Designing a minibinder against a family 43 glycosyl hydrolase

How can a small helical protein suit a surface that is both greasy and highly charged? This site on a family 43 glycosyl hydrolase mixes aromatic and aliphatic side chains with acidic and basic ones, mostly on loops. Covering nonpolar surface is generally favorable, but taking water away from a charge is costly unless a partner replaces it.

Target sequence: MKAYLFLSALAWLLMANVVANAQSAVDYATLRIRDPFILADKKTKTYYVAVNNNPSFRLYSSKDLKNWKDEGNCFRADADFWGKKDFWAPDLIEYKGKYYIWATFSGTDGKRGTSILVADKPTGPYKPLVNQSTTPADWMALDGTLYIDKKNKPWMLYCHEWLQVGDGKIVAQQLSDDLKKTVGEPKVLFTASEGPWVGPINKENGYITDAPFIYKAKNGEMLMLWSSFSKNGKYAIGVARSASGNHLGPWTQDELPLNDDDGGHAMIFKDFDGNLKISYHAPNSKAERAVIYSLKDERGRLSIIK

Starting sequence of the 77-residue binder: MTLDEMLDGIDSDDESVDDGEYAAVVKKVIENYDALKEEYDDQTLEYAIIYAIIRLSRRPSPENDELAKQLIELLKK

Co-folded model of the target and the binder:
């Protein structure tokens, strides 16, 4: 009996050590993450990031943006879920007291779309809000994310893919207040080729749009971060501006991208001390790492402080 | 040639690699696409293929144009 208890306790200690090591904090800089979207959740005083783990999303949490705990899978697709592959770009967002993951998936027809997952807690479990894409079913569309306008109406910002339209588009679509339905028609905000720094992908003048994200600058100007490939073939973060403060535009493009490190897919957040941060991945390759840098906003002119 | 060597080869910015050597790596990637999908996550593979399309398009030839078309068809799957 003592030998059985000792062996069982040793097995428990070994399994507890394996679990503890898997849940041990890791340096964010060592994590391989693409499309990192940081939720700074005031209710839990905790930062969260969801990561592709097809057919799931994995969740990491942190108190300090440096040391991150593996929280395990927060979503696992059921067999009847429409998304079968390409579990991409999970944006974890709080809205009206609930938590949502906005993510890209592909169905059996190979078309990408955005679906919205919902949970009561930032750690999940998440489930589909509606078991179909929120983007048009016959489109190839990705990187859908939430924007809340000044009248508190929800919008989806997303990309209509260059693979289908050639010159990729950033699109806005109003949603019902419960996020379950579209309201009105999709509205094209701008195309990738409007970016003066953007280069074509191919001889047929394909242009990529990725990762729309609206930021209200300190000067009151509305900015949109978005990503594409520069004329030198590197991934980069562009800035579009709506001087009117209307998310439907008109939008104008900055001459140069924000960065030069082959990185992109950016979002802006404030840390719990009120400091402005930018999150993205760099480089845009299998060597990618998630990065968080301080961001300076000088009257609507952004600069990344590395 | 290993799968890592194929992926690193198309994602390389080493401009000293001549067009024929590069095209040979692209052909290996196309031939081994299913195995690459098993080894790498979909986003890593997609962006490596996008870099290859860009590089081939900056050095046009009948061979490079055909390879770029084949890569684009892979992205549509």
């Amino acid at each position: 009996m003592k030998a059985y208890l000792f062996l069982s306790a040793l097995a428990w200690l070994l399994m507890a050590n394996v679990v503890a090591n898997a849940q041990s904090a890791v340096d964010y800089a060592t994590l391989r993450i693409r499309d990192p979207f940081i939720l700074a959740d005031k209710k839990t005083k905790t930062y969260y990031v969801a990561v592709n783990n097809n057919p799931s999303f994995r969740l990491y949490s942190s108190k300090d943006l440096k040391n991150w705990k593996d929280e395990g899978n927060c979503f696992r697709a059921d067999a009847d879920f429409w998304g079968k592959k390409d579990f991409w770009a999970p944006d974890l967002i709080e809205y009206k007291g609930k938590y949502y993951i906005w993510a890209t998936f592909s169905g059996t027809d190979g078309k990408r779309g955005t679906s919205i997952l919902v949970a009561d807690k930032p750690t999940g479990p998440y489930k589909p809000l509606v078991n179909q894409s929120t983007t048009p079913a016959d489109w190839m569309a990705l990187d859908g994310t939430l924007y809340i306008d000044k009248k508190n109406k929800p919008w989806m910002l997303y990309c209509h893919e260059w693979l289908q339209v050639g010159d990729g588009k950033i699109v806005a679509q109003q949603l019902s207040d419960d996020l379950k339905k579209t309201v009105g028609e999709p509205k094209v905000l701008f195309t990738a080729s409007e970016g003066p720094w953007v280069g074509p992908i191919n001889k047929e003048n394909g242009y990529i749009t990725d990762a729309p994200f609206i930021y209200k600058a300190k000067n009151g100007e509305m900015l949109m971060l978005w990503s594409s490939f520069s004329k030198n073939g590197k991934y980069a973060i562009g800035v579009a501006r709506s001087a009117s403060g209307n998310h439907l535009g008109p939008w104008t493009q900055d001459e140069l991208p924000l960065n030069d490190d082959d990185g992109g897919h950016a979002m802006i957040f404030k840390d719990f001390d009120g400091n402005l941060k930018i999150s993205y991945h760099a480089p845009n390759s299998k060597a990618e790492r998630a990065v968080i840098y301080s961001l300076k906003d000088e009257r609507g002119r952004l600069s990344i402080i590395k | 040639m290993t799968l890592d060597e194929m992926l690193d080869g198309i994602d390389s910015d080493d401009e000293s690699v001549d067009d024929g050597e590069y095209a040979a790596v692209v052909k290996k990637v196309i031939e081994n696409y299913d195995a690459l999908k098993e080894e790498y996550d979909d986003q890593t593979l997609e962006y490596a293929i996008i870099y290859a399309i860009i590089r081939l398009s900056r050095r046009p030839s009948p061979e490079n144009d055909e390879l770029a078309k084949q890569l684009i068809e892979l992205l549509k799957k």

All structures here are predicted, and every statement about binding rests on a computed assessment of their interfaces, not on measurement. Each candidate carries one mutation in the template, meaning the best binder so far, which is initially the starting design.

Arg58Gln changes a residue on the binder's third helix that only grazes target Asn232. Would you expect it to help the binder engage the target?

Result: No, predicted engagement seems unaffected, and the template stays. Gln58 makes similarly faint contact with target Lys231, suggesting that this position contributes little.

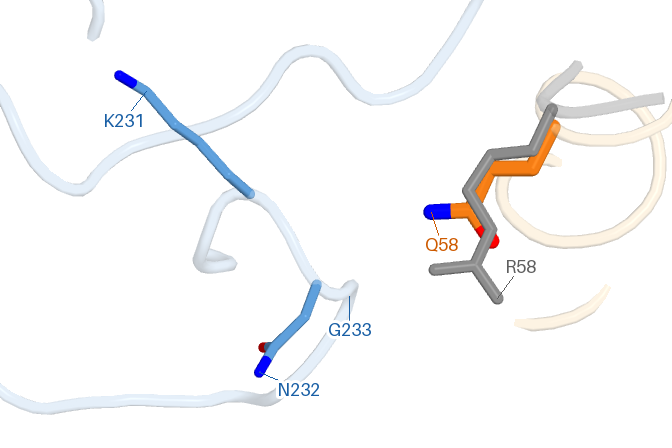
Arg58Gln beside target Lys231 and Asn232, with the old side chain gray, the new one orange and target residues blue. Only one of the repeated predictions is pictured each time, with dashes for its possible hydrogen bonds; some don't hold up in repeat predictions, and the text doesn't count them.

Binder Asp65, on the fourth helix, rests against target Lys203 and forms a salt bridge with it. Should the Asp65Trp candidate be expected to bind worse than the template?

Result: No, it is predicted to bind about the same, and it is not kept. Trp65 still lies against target Lys203 and hydrogen-bonds to target Glu204, which may offset the lost salt bridge.

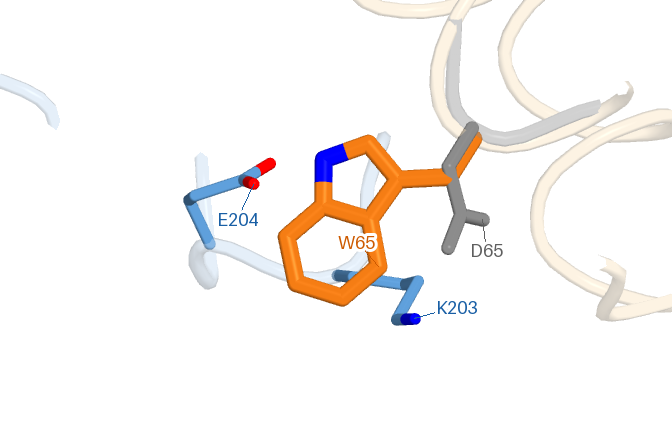
Asp65Trp with target Lys203 and Glu204.

Binder Asp42, on the third helix, touches target Trp88 and sits near the like charge of target Asp86. What is the net effect of Asp42Tyr on modelled binding?

Result: No net effect is predicted, so Asp42 remains. Tyrosine contacts both target residues without the charge repulsion, but fitting a bulky ring here may cancel that benefit.

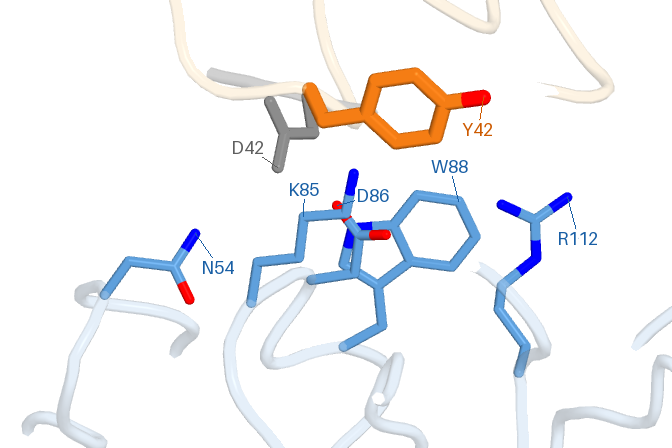
Asp42Tyr among target Lys85, Asp86 and Trp88.

On the same helix, binder Thr44 hydrogen-bonds to target Arg32 and leans on target Lys286. Does Thr44Gln bring about stronger predicted binding than the template's?

Result: No, predicted binding weakens, and Thr44 stays. Glutamine scarcely contacts either partner, and binder Asp41 loses its salt bridge to target Arg32. The longer side chain probably puts its polar end out of register.

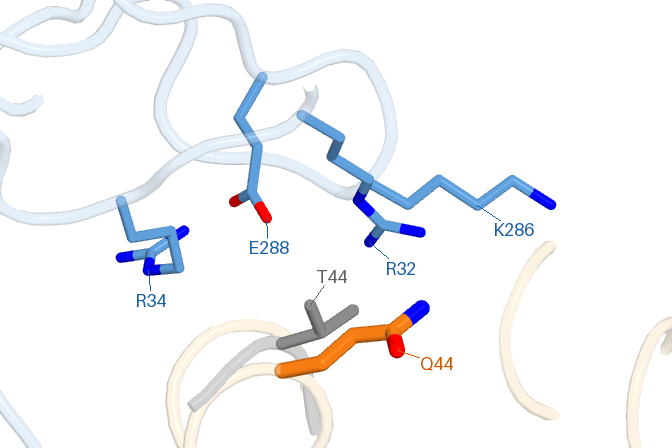
Thr44Gln near target Arg32, Lys286 and Glu288.

Binder Ile53, farther along the third helix, sits against target loop residues Ile201 and Asn202. Does Ile53Tyr sacrifice computed binding strength?

Result: Yes, a great deal of predicted strength is lost, and the candidate is dropped. The binder cannot be placed reliably on the target, so there are no new contacts to interpret. One possibility is that the ring is too large to fit against this loop.

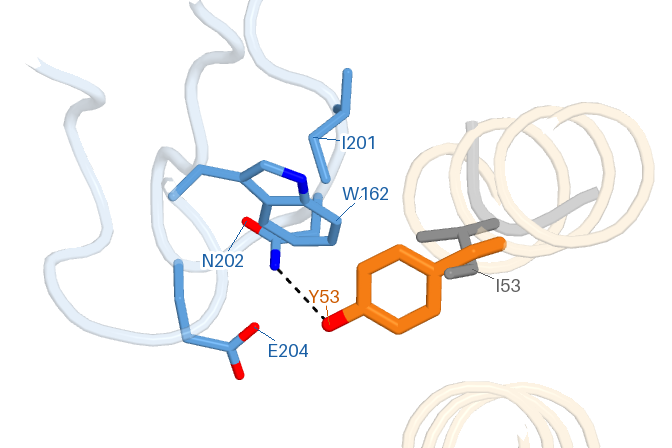
Ile53Tyr with target Trp162, Ile201 and Asn202.

Binder Ile50, in the middle of that helix, meets a hydrophobic patch made of target Ile201, Ile208 and Phe229. True or false: Ile50Phe would boost predicted affinity.

Result: False; predicted affinity goes down, and Ile50 is retained. Phenylalanine keeps those partners and also reaches target Trp162. However, binder Tyr47 loses its hydrogen bond to target Asp210 and its contact with target Phe229, while binder Gln43 loses its hydrogen bond to target Asp35. The ring seems to fit at its neighbors' expense.

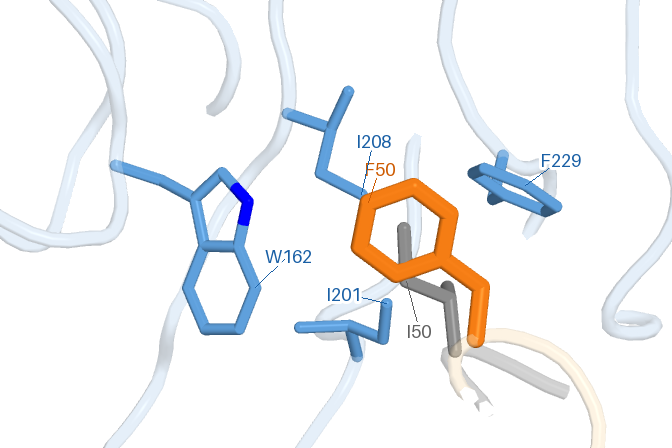
Ile50Phe amid target Trp162, Ile201, Ile208 and Phe229.

Binder Asp8, on the first helix, forms a salt bridge with target Lys286. Would you expect Asp8Ala to help engagement?

Result: No, it is predicted to hinder engagement, so the template stands. Alanine has no consistent target contact, and the bridge from binder Asp41 to target Arg32 also disappears. Pairing with the lysine likely helps anchor the first helix.

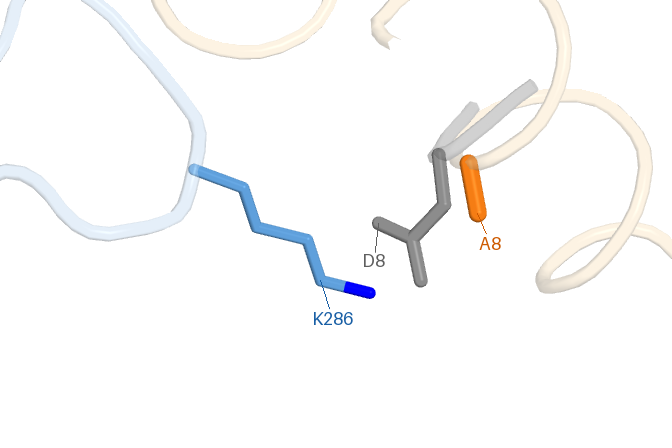
Asp8Ala and target Lys286.

Ile50Met puts a flexible, unbranched side chain where the binder's isoleucine touches target Ile201, Ile208 and Phe229. In deciding what to keep, should we expect this candidate to bind worse than the template?

Result: Yes, it is predicted to bind far worse and is set aside. Methionine contacts target Trp162 and Ile208 but gives up Ile201 and Phe229. Binder Tyr47 again loses its hydrogen bond to target Asp210 and its contact with target Phe229. Hydrophobicity apparently cannot substitute for isoleucine's shape.

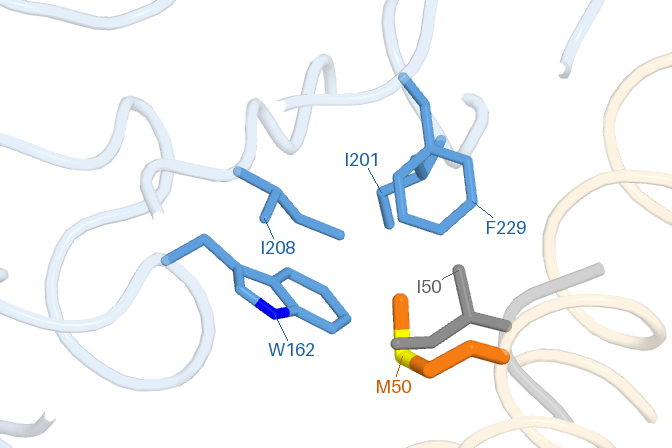
Ile50Met with target Trp162, Ile201, Ile208 and Phe229.

Binder Ile54, one helical turn beyond Ile50, presses against target Ile201 and Phe229. What is the net effect on computed binding of Ile54Val?

Result: A net loss is predicted, and Ile54 stays. Valine, one carbon smaller, reaches only target Ile201, and binder Tyr47 loses the same interactions with target Asp210 and Phe229. These adjacent binder side chains probably seat together as a unit.

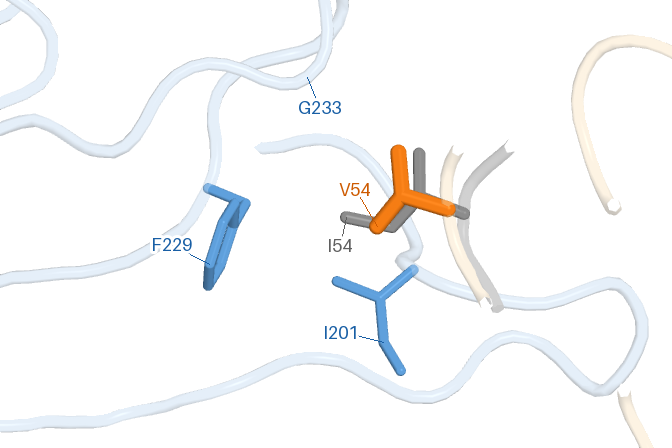
Ile54Val beside target Ile201 and Phe229.

Binder Gln43, early in the third helix, lies against target Arg34 and Trp88 and hydrogen-bonds to target Asp35. Does Gln43Met produce stronger modelled binding?

Result: No; predicted binding roughly matches that of the template, which is unchanged. Methionine touches the same residues without the hydrogen bond, suggesting that filling this space matters more than polarity.

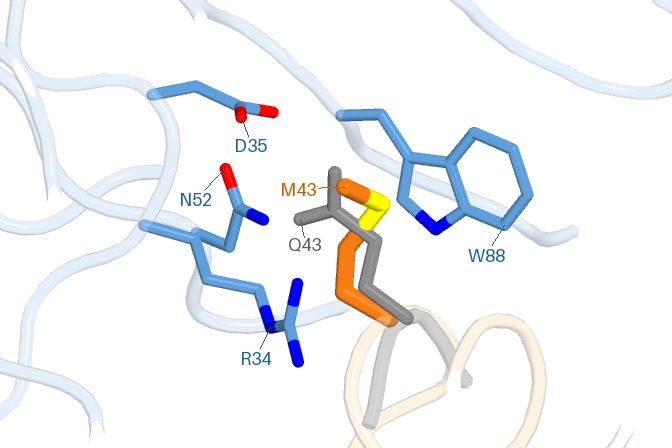
Gln43Met among target Arg34, Asp35 and Trp88.

Binder Tyr51, on the third helix, contacts target Phe229 and Asn284 and hydrogen-bonds to target Asp262. Does Tyr51Arg sacrifice predicted binding strength?

Result: No, predicted strength improves greatly, and this candidate becomes the template. Arginine forms a salt bridge with target Asp262 and a hydrogen bond to the backbone of target Asn284. Elsewhere, binder Asp42 and Thr44 gain hydrogen bonds to target Trp88 and Glu288 respectively, and binder Tyr47 meets target Tyr235, although target Arg32 loses its bonds to binder Asp41 and Thr44. The likely driver is a long, positive side chain that can satisfy both an acid and a backbone carbonyl.

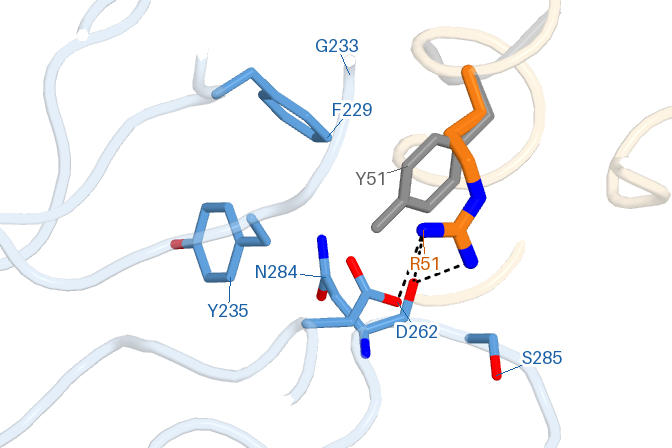
Tyr51Arg with target Phe229, Asp262 and Asn284.

In this template, binder Asp42 hydrogen-bonds to target Trp88 and the backbone of target Asp86, while still lying near the latter's negative charge. True or false: Asp42Ser would raise computed affinity.

Result: True, predicted affinity goes up, and Ser42 joins Arg51 in the template. Serine hydrogen-bonds to both target residues. It probably preserves the useful polar contacts while removing the repulsion.

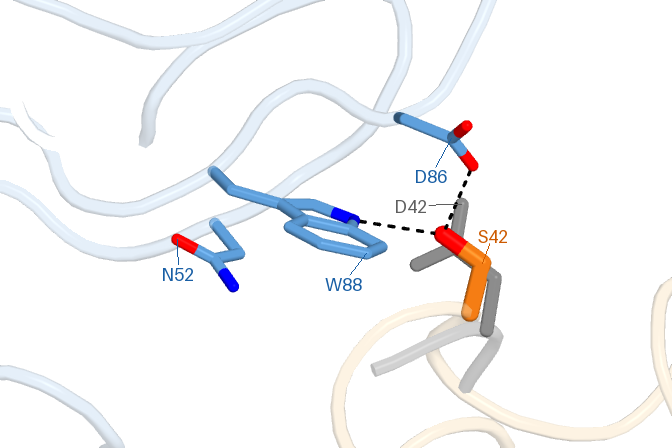
Asp42Ser near target Asn52, Asp86 and Trp88.

Ser42Trp replaces the binder hydroxyl that bonds to target Asp86 and Trp88 with a large aromatic group. Would you expect it to help engagement?

Result: No, it is expected to hinder engagement, so Ser42 is kept. Tryptophan rests on both residues but hydrogen-bonds to neither. Together with the earlier tyrosine, this suggests that aromatic contact is worth less here than hydrogen bonds from a small, neutral group.

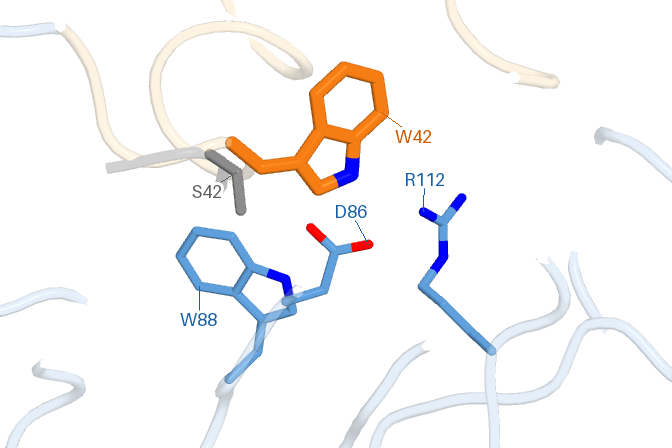
Ser42Trp beside target Asp86, Trp88 and Arg112.

Ile50Gln brings an amide to the binder position that covers target Ile201, Ile208 and Phe229. Should we expect this candidate to bind worse than the template?

Result: Yes, its predicted binding is worse, and the template stands. Within the patch, glutamine holds only target Ile201, and binder Thr44 switches its hydrogen bond from target Glu288 back to Arg32. A polar amide is presumably a poor match for this nonpolar surface.

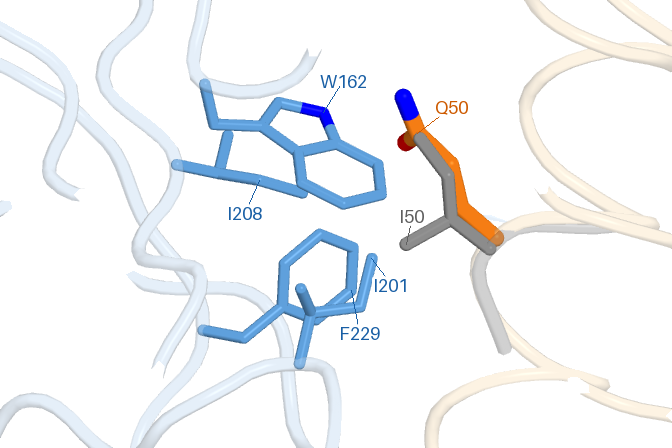
Ile50Gln amid target Ile201, Ile208 and Phe229.

The best design overall is Tyr51Arg + Asp42Ser. It is predicted to bind far better than the starting design, and its interface is modelled with confidence.

Final sequence: MTLDEMLDGIDSDDESVDDGEYAAVVKKVIENYDALKEEYDSQTLEYAIIRAIIRLSRRPSPENDELAKQLIELLKK

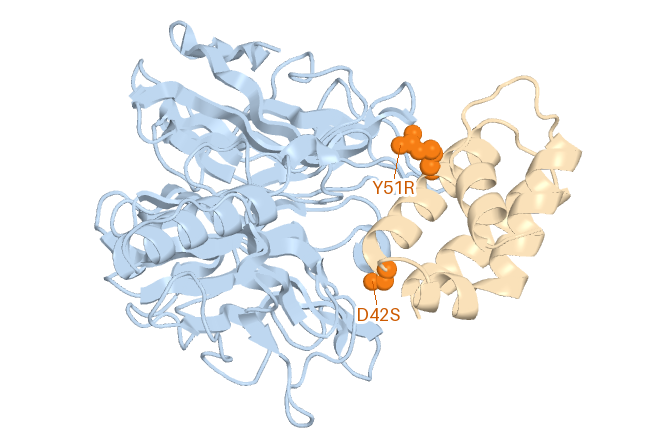
The whole final complex, with the target pale blue, the binder pale orange and the side chains of binder Ser42 and Arg51 as orange spheres.

What, then, does this target want from a binder? The predictions favor an interface carried mainly by the third helix. They favor arginine at binder position 51, paired with target Asp262, and a small, neutral hydrogen-bonding residue at position 42, beside target Asp86 and Trp88. Isoleucine is preferred over the alternatives tried at binder positions 50, 53 and 54, around target Ile201, Ile208 and Phe229. Binder Thr44 and Asp8 also appear worth keeping. Binder Tyr47 is never mutated, but its hydrogen bond to target Asp210 disappears in several candidates with weaker predicted binding, so it probably deserves protection.

Binder positions 43, 58 and 65 each tolerate the one substitution tried. The predictions argue against an acid or a bulky ring at position 42, a longer side chain at 44, removing the charge at 8, and disturbing the size, shape or nonpolar character of the isoleucine cluster.